Scientist: The target is UPF0235 protein A4E68_00858 from Thermodesulfobacteriota: MPTLTVRETDRGVAFQIRVLPRSSRCELAGLHGDALKIRITAPPVEGRANEECIRFLSSLLNVKKSDVAIAAGQKSKNKRVTVAGLTPGDILRAIPENFHDGE

The starting antibody Fv is: VH: EVQLVQSGAEVKKPGESLNISCKASGYSSTYFSIAWVRQLPGKGLEWMGIIYLDKSSTRYSPSFQGQVTISADKSISTAYLQWRSLKASDSAVYYCARGFGYSYDLDLWGRGTLVTVSS VL: QSVLTQPPSVSGAPGQRVTISCAGSSSNTLADRNVYWYQQLPGTAPKLLIYGNEYRPSGVPDRFSGSKSGTSASLAITGLQAEDEADYYCQSGPDRLSGTSVFGTGTKVTVL

In silico complex, binder last:
């Protein structure tokens, strides 16, 4: 079973996302490898897709938009996200249980 | 599939103690939280408090601080709501629910436990 | 008092649009908090309709929509149907510091 890898950082946490653009709605869509798969409605244009990811993740995680950043992969479907002020447990509590299964 | 299984209905007298439970069935992880919600007869939902099972950390609504104890046994993925001394005004349905109701297909609520306190 | 105020009831005919407000207070302004919405059919546990102010879980029809502006949030139901007759509650997401939350006062939707 694939599981989401959430790294603790000096200022919070980091994890990978895989973005599916041009979807009918914004939603969690399971895992792609060790990355959290997210459908977004925006086209795959860097500024718009990244803005929607930040808005969705900040809402999902109950943090400010300024706490969420795209740390790598601004022009890629595969992005590294950082979230300030949270622990790995905070991320894992916010996603479907079957994303947690593993050793 | 994950379910929240609550203990059965209780009929008690004022002054008696009570412990009701909420088990996360089909779940091996401790990375979740259980909130308790009271619903008095004919009334709305009241958020009572939450326990984070991975940390055994609790938070209480100010209205319920000191009124009940929320605890958990993470080895069996079970949360508890406990009274030392029941009052007639504690008669209600008590729901447990996973966290703050995030994301798709994760709206997990127990069916509720009816608690009746009468002389 | 930390309460989220909702109208006690709203009504509409089948096919109409109704809205339910959720107003914050001085102690819970909703400005930095997510809002969630729940439907409670008679005799059942609540079900999540909207999370993160505006997002629908899988299986929730798109005639339900949420929004938040400043210190208030709103749930809209378009194309009102008989099965929408239920109680509806807003909820503030957890306070990041205290970890506490509160439900709104509840709104009964009646389909005429």
């Amino acid at each position: 079973m694939p599981t989401l890898t959430v790294r603790e950082t000096d200022r919070g946490v980091a994890f990978q996302i895989r973005v599916l653009p041009r979807s009918s709605r914004c939603e969690l869509a399971g895992l792609h490898g060790d990355a959290l798969k997210i459908r977004i409605t925006a086209p795959p244009v860097e500024g718009r897709a990244n803005e929607e990811c930040i808005r969705f993740l900040s809402s999902l995680l109950n943090v400010k938009k300024s706490d969420v950043a795209i740390a790598a992969g601004q022009k890629s479907k595969n992005k590294r996200v950082t979230v300030a002020g949270l622990t790995p447990g905070d991320i894992l509590r916010a996603i479907p249980e079957n994303f947690h299964d593993g050793e | 599939e994950v379910q929240l299984v609550q203990s059965g209905a209780e009929v008690k007298k004022p002054g008696e103690s009570l412990n009701i439970s909420c088990k996360a069935s089909g779940y091996s992880s401790t990375y979740f939280s259980i909130a308790w919600v009271r619903q008095l007869p004919g009334k709305g939902l009241e958020w009572m408090g939450i326990i984070y099972l991975d940390k055994s950390s609790t938070r209480y609504s100010p209205s319920f601080q000191g009124q009940v104890t929320i605890s958990a046994d993470k080895s069996i993925s079970t949360a508890y709501l406990q009274w030392r001394s029941l009052k007639a005004s504690d008669s209600a349905v008590y729901y447990c629910a996973r966290g703050f109701g995030y994301s798709y297909d994760l709206d997990l609520w127990g069916r509720g436990t009816l608690v009746t306190v009468s002389s | 008092q930390s309460v989220l105020t909702q109208p006690p009831s709203v009504s509409g005919a089948p096919g109409q649009r109704v809205t339910i407000s959720c107003a914050g207070s001085s102690s819970n302004t909703l400005a930095d908090r997510n809002v969630y919405w729940y439907q409670q059919l008679p005799g059942t546990a609540p079900k999540l309709l909207i999370y993160g102010n505006e997002y629908r879980p899988s299986g929730v029809p798109d005639r339900f929509s949420g929004s938040k502006s400043g210190t208030s949030a709103s749930l809209a139901i378009t194309g009102l149907q008989a099965e929408d007759e239920a109680d509806y509650y807003c909820q503030s997401g957890p306070d990041r510091l205290s970890g506490t939350s509160v439900f709104g006062t509840g709104t009964k939707v009646t389909v005429l």

Where do they meet?

Colleague: On a surface of helices and loops. Numbering runs sequentially along each chain; I call antibody residues heavy or light, and the rest are the target's. The light chain covers F56, S59 and N62 and forms a salt bridge to R55, while the heavy chain meets G89, L92, R93 and E97. None of these antibodies has been made or assayed, so every structure and outcome is a prediction.

Scientist: Could you check whether heavy Y to T at position 102, with heavy Y to W at 104, gives the target a stronger partner?

Colleague: Yes, a stronger one is predicted, and it becomes the baseline. Heavy W104 gives up tyrosine's backbone hydrogen bonds to E27 and L28 and lies against L28 and P96, which plausibly suit its larger nonpolar ring. Heavy T102 only grazes A94. Salt bridges also appear from heavy R98 to E97 and light R96 to D67.

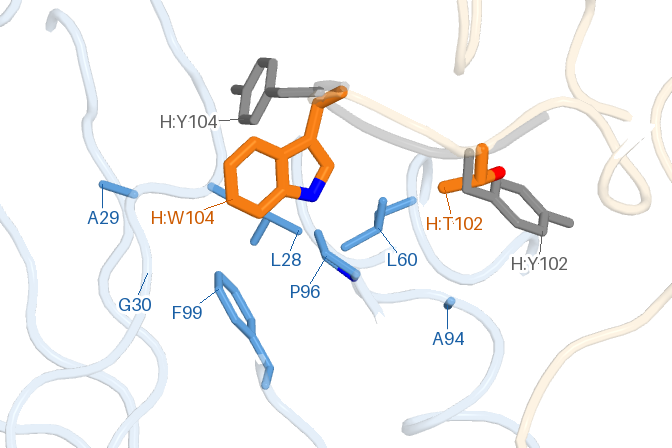
Heavy Y104W and Y102T near target L28, A94 and P96, with old side chains gray, new ones orange and target residues blue. Dashes in these pictures mark polar contacts in a single prediction; the description keeps to bonds found in a majority of the models.

Scientist: Is binding impaired by heavy S to T at position 29, with light R to S at 96?

Colleague: Yes, predicted binding is impaired. Heavy 29 loses its hydrogen bond to H100. Light S96 seems too short to replace arginine's salt bridge to D67 and backbone hydrogen bonds to A84 and G85.

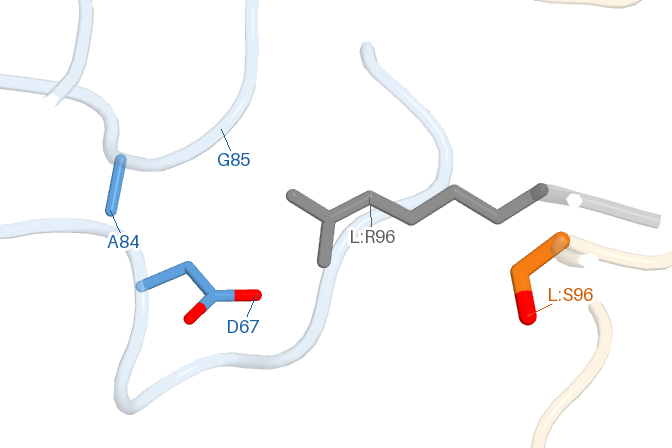
Light R96S near target D67, A84 and G85.

Scientist: Claim: heavy F to Y at position 32, with heavy W to I at 104, binds about as well as the baseline. True or false?

Colleague: False; it is predicted to bind far worse. Heavy F32 only brushes R93 and E97, whereas heavy W104 rests on L28 and P96. Isoleucine may cover that patch poorly, but the variant cannot be placed reliably.

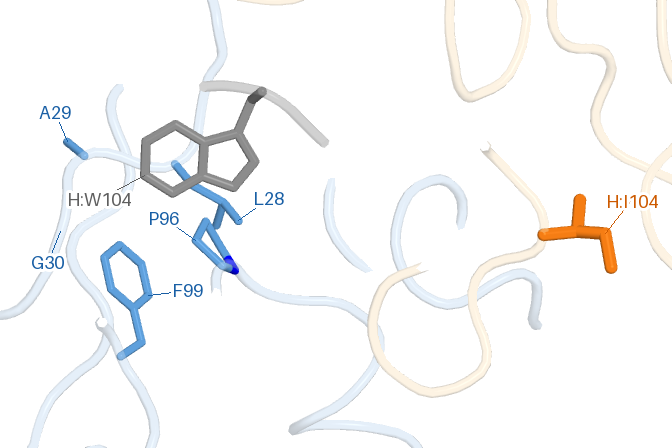
Heavy W104I, laid onto the baseline pose, near target L28 and P96.

Scientist: Does heavy R to A at position 98, with light Y to I at 55, make a stronger partner?

Colleague: No, a much weaker one is expected, with no dependable pose. The mutations remove both the charge pairing with E97 and the ring against C26, F56 and S59. Either loss could matter.

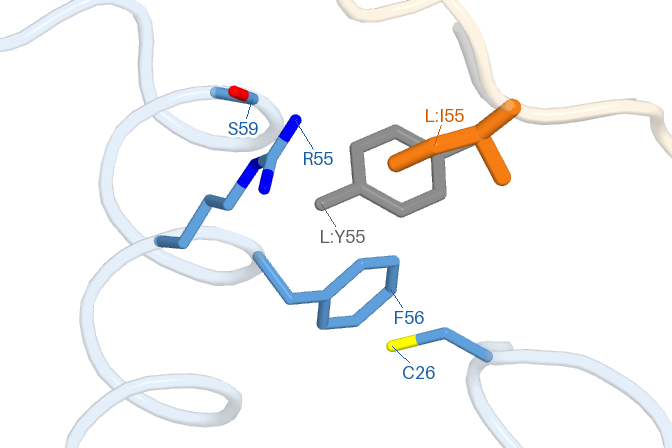
Light Y55I, laid onto the baseline pose, near target C26, F56 and S59.

Scientist: Does binding suffer from heavy T to S at position 102, with light G to L at 93?

Colleague: No, modelled binding is preserved, and the baseline stays. Both positions remain marginal, heavy 102 near A94 and light 93 near N62. The heavy R98 salt bridge and some N62 contacts disappear without evident net cost.

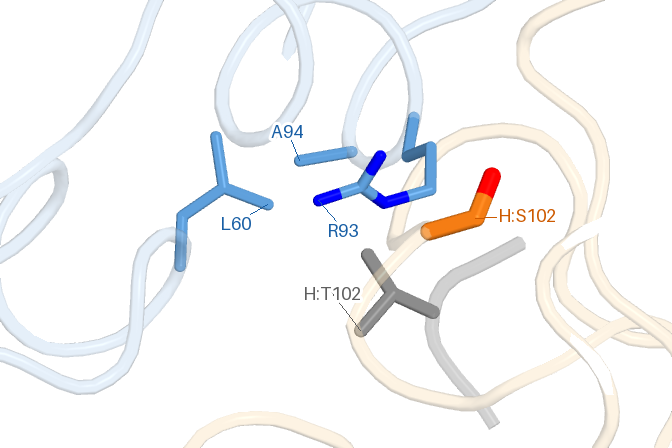
Heavy T102S near target R93 and A94.

Scientist: True or false: heavy Y to E at position 31, with light Y to F at 51, matches the baseline?

Colleague: False; computed binding is far worse and the pose uncertain. Heavy Y31 lies against G89 and L92, where a charge is probably unwelcome. Light 51, the neighbor of F56, keeps its ring but loses a hydroxyl.

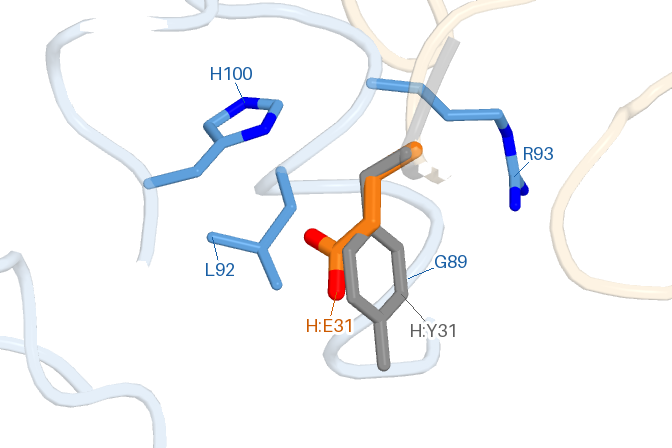
Heavy Y31E, laid onto the baseline pose, near target G89 and L92.

Scientist: Would heavy Y to Q at position 31, with heavy D to E at 105, give a stronger partner?

Colleague: No, a far weaker one is predicted, without a trustworthy pose. Heavy D105 has no lasting contact to lose, so I suspect the missing ring against G89 and L92, even with a neutral replacement.

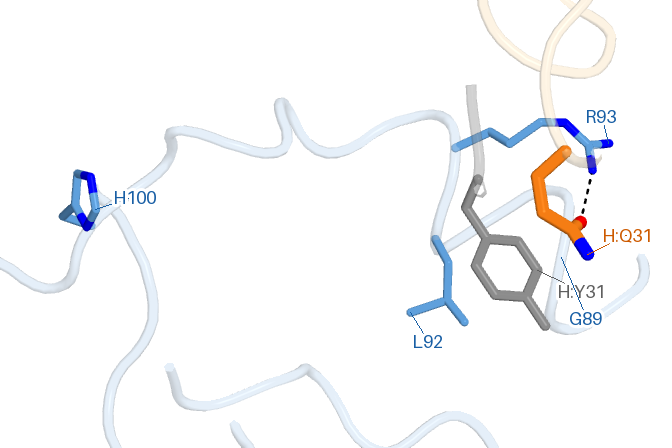
Heavy Y31Q near target G89 and L92.

Scientist: Is binding impaired by light G to L at position 52, with light R to F at 96?

Colleague: Yes, severely, in the prediction. Leucine might crowd S59, which the glycine just reaches, and phenylalanine cannot reproduce arginine's polar links to D67, A84 and G85. With the pose unresolved, both explanations are tentative.

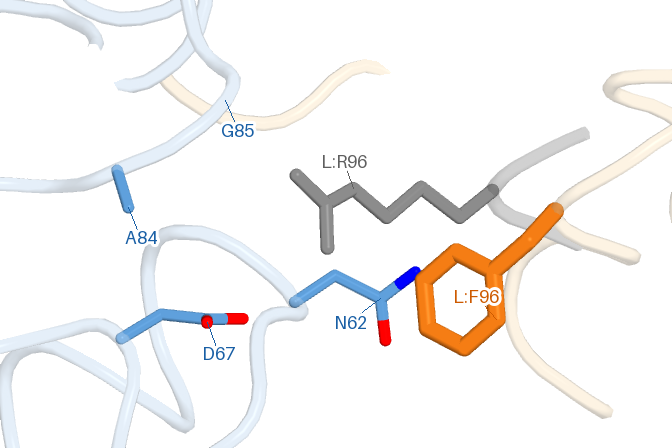
Light R96F, laid onto the baseline pose, near target D67, A84 and G85.

Scientist: Claim: heavy S to A at position 29, with light P to F at 57, leaves binding about equal.

Colleague: False; it is expected to be far worse, and no convincing pose emerges. Alanine lacks the hydroxyl for bonding to H100. Replacing the rigid proline may also disturb the light backbone's hydrogen bond to R25.

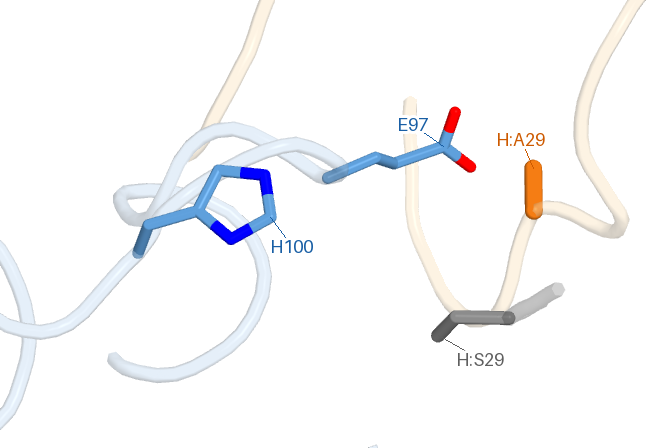
Heavy S29A near target E97 and H100.

Scientist: Could you check whether heavy Y to N at position 31, with heavy D to T at 105, strengthens the pairing?

Colleague: No, it is predicted to weaken it. Heavy N31 lets go of G89 and L92, and heavy 105 still holds nothing. The pose shifts, separating heavy W104 from P96 and breaking light R96's salt bridge. All three replacements of heavy Y31 accompany setbacks, though none comes alone.

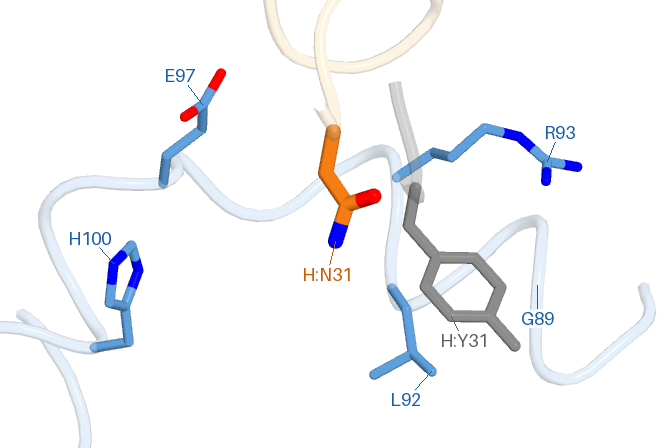
Heavy Y31N near target G89, L92 and R93.

Scientist: Is binding hurt by heavy D to Q at position 105, with light D to R at 95?

Colleague: Not at all; predicted binding is enhanced, making this the baseline. Neither aspartate holds the target, whereas the longer light R95 lies along N62 and V63 and hydrogen-bonds to the V63 backbone. Heavy Q105 skims L60. The pose shifts, so heavy G101 and T102 bond to the backbone at R93 and L61 respectively, while heavy W104 leaves P96.

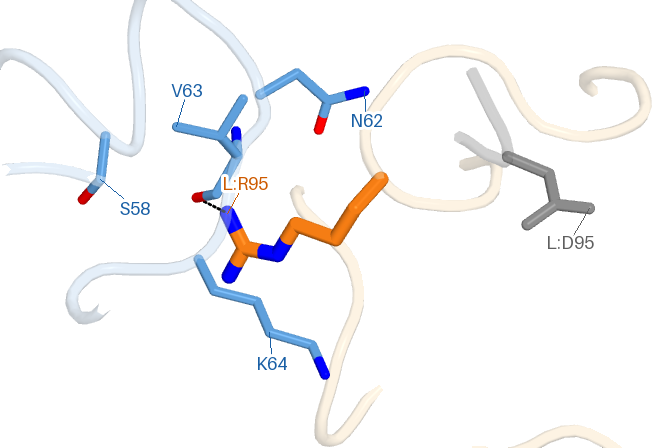
Light D95R near target N62 and V63, with the old binder laid onto the new pose.

Scientist: True or false: heavy S to L at position 103, with light Y to W at 55, binds like this baseline?

Colleague: False; modelled binding is far worse. Heavy 103 loses faint contacts with L60 and N62. Light W55 still meets C26, F56 and S59, but light R96 loses its bond to G85. These modest changes don't explain so large a drop.

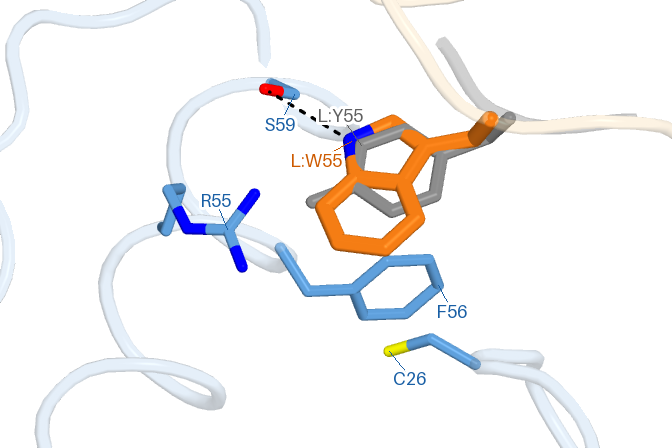
Light Y55W near target C26, R55, F56 and S59.

Scientist: Does heavy F to R at position 100, with light L to S at 97, offer a stronger partner?

Colleague: Yes, a stronger one by prediction, and both mutations carry forward. Heavy R100 keeps phenylalanine's contact with A94 and trades P96 for a backbone hydrogen bond to I95 and a salt bridge to E97. Light 97 only brushes N62 either way, so the arginine is the likelier contributor, though it isn't isolated.

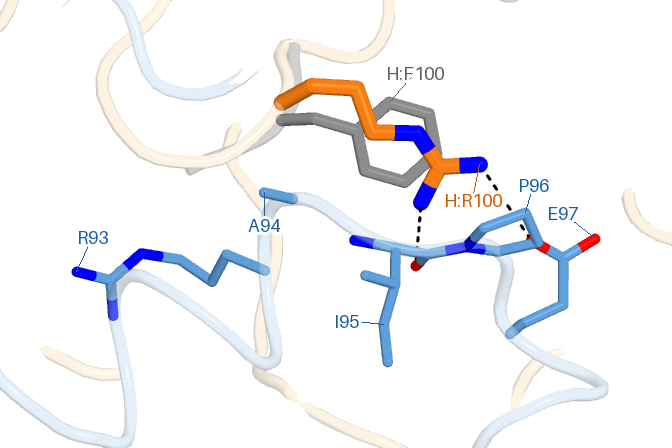
Heavy F100R near target A94, I95, P96 and E97.

Scientist: Is binding impaired by heavy G to R at position 26, with light Y to D at 55?

Colleague: No, it is expected to hold, leaving the baseline unchanged. Heavy 26 stays disengaged. Light D55 loses C26 but still touches F56, hydrogen-bonds to S59 and forms a salt bridge with target R55, perhaps compensating for the ring.

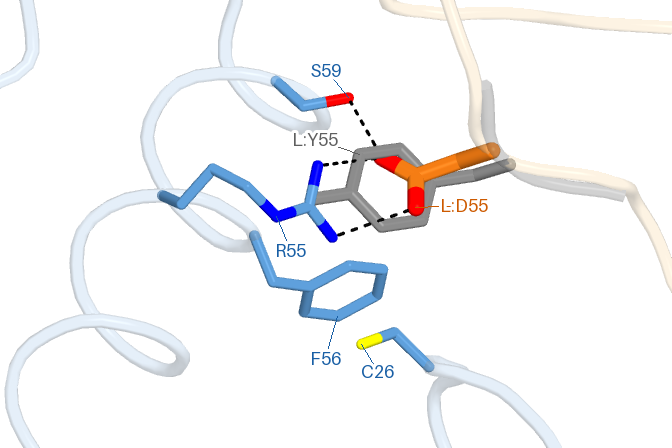
Light Y55D near target R55, F56 and S59.

Scientist: Claim: heavy W to Y at position 104, with light R to N at 95, binds about equally.

Colleague: False; the variant is predicted to bind far worse. Heavy 104 has only a glancing N62 contact to lose. The shorter light N95 releases N62 and V63, and light R96 loses its D67 salt bridge, suggesting that this light loop is the main problem.

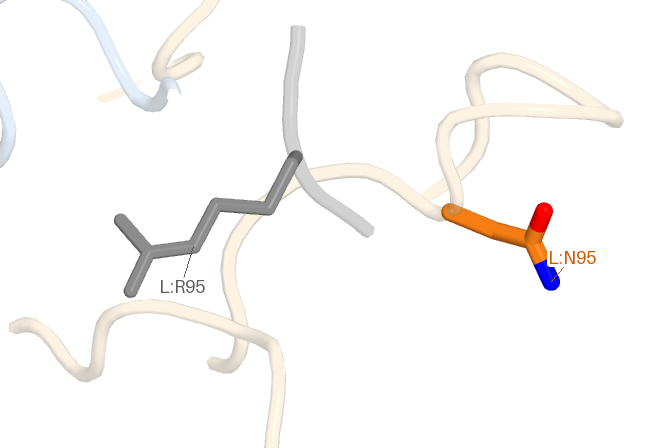
Light R95N, with the old binder laid onto the new pose and no target residue close enough to draw.

Scientist: Would heavy R to I at position 98, with light R to F at 95, make a stronger partner?

Colleague: No, an equivalent one is predicted, so the baseline stands. Heavy 98 and 100 both lose their salt bridges to E97. Light F95 drops the hydrogen bond to V63 but spreads across N62, V63 and K64, which may offset the losses.

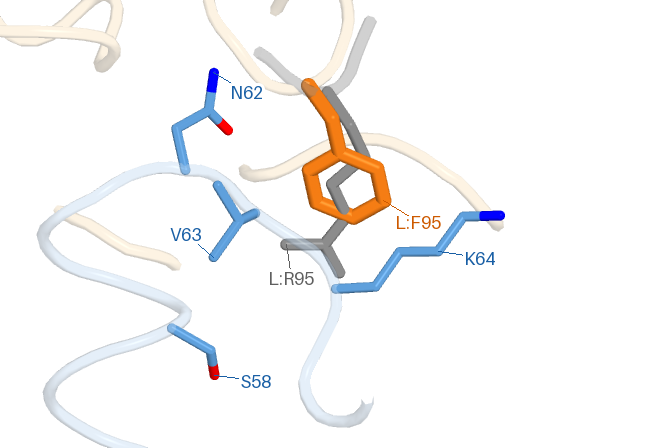
Light R95F near target N62, V63 and K64.

Scientist: Does binding suffer from heavy T to V at position 102, with heavy Q to R at 105?

Colleague: No, computed binding is preserved, and neither mutation is kept. Valine lacks threonine's hydroxyl for bonding to L61 but adds nonpolar contact with L86. Heavy R105 bonds to the L60 and A94 backbones, without a net gain for the pair.

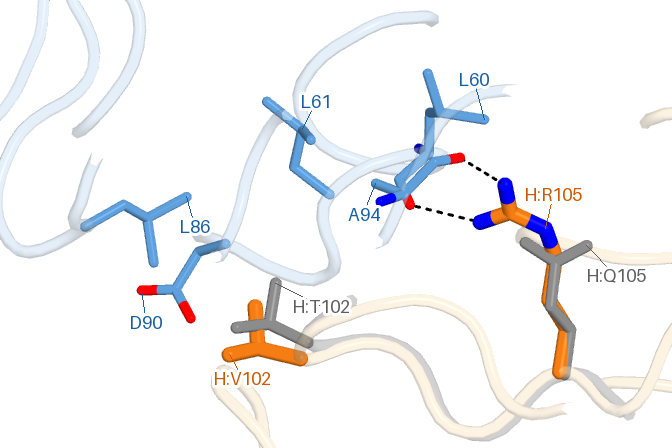
Heavy T102V and Q105R near target L60, L61, L86 and A94.

Scientist: True or false: heavy T to V at position 102, with light R to Q at 95, matches the baseline?

Colleague: True, about equal in the prediction, so the baseline remains. Heavy V102 nestles against L61, L86 and D90. That packing may balance the loss of hydrogen bonds to L61, V63 and R93, with light Q95 retaining only N62.

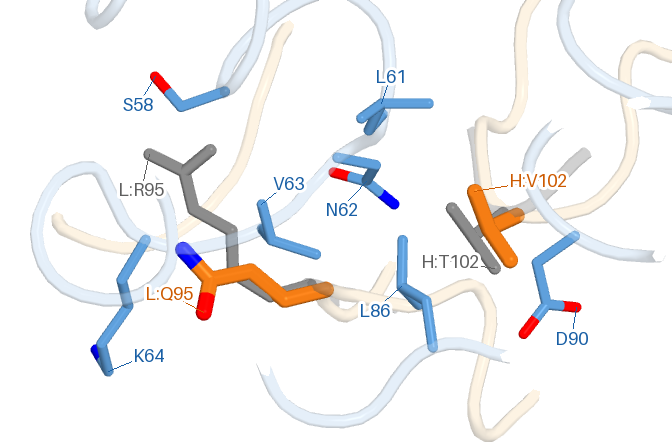
Heavy T102V and light R95Q near target L61, N62, V63, L86 and D90.

Scientist: Which design comes out best?

Colleague: The one with heavy R100, T102, W104 and Q105 plus light R95 and S97. Its interface is confidently modelled, and it is predicted to bind far better than the start: VH: EVQLVQSGAEVKKPGESLNISCKASGYSSTYFSIAWVRQLPGKGLEWMGIIYLDKSSTRYSPSFQGQVTISADKSISTAYLQWRSLKASDSAVYYCARGRGTSWQLDLWGRGTLVTVSS VL: QSVLTQPPSVSGAPGQRVTISCAGSSSNTLADRNVYWYQQLPGTAPKLLIYGNEYRPSGVPDRFSGSKSGTSASLAITGLQAEDEADYYCQSGPRRSSGTSVFGTGTKVTVL

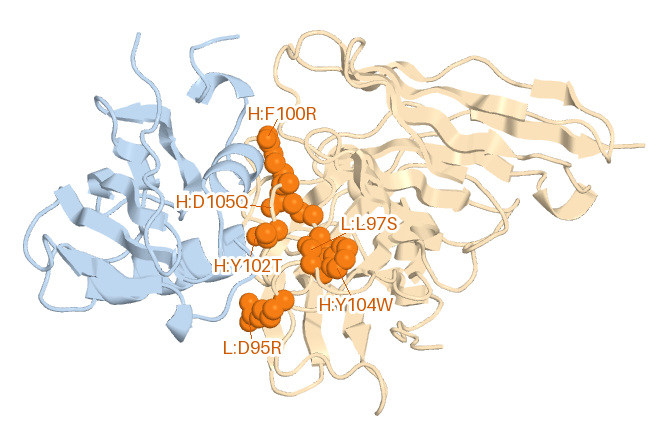
The final complex, with the target pale blue, the binder pale orange and side chains that differ from the start as orange spheres.

Scientist: So what does this target want from a binder?

Colleague: The predictions favor arginines that reach both an acid and nearby backbone: light 96 at D67 and heavy 100 at E97. They also favor tyrosine at heavy 31 against G89 and L92, and enough reach at light 95 to meet N62, as arginine, phenylalanine and glutamine have. Heavy 102 suits a compact threonine or valine, while light 55 accepts tyrosine or aspartate beside target R55 and F56.

They argue against replacing heavy Y31 with smaller polar residues, removing light R96's charge, or placing asparagine at light 95 or isoleucine or tryptophan at light 55. Because the mutations come in pairs, each single-position preference remains an inference.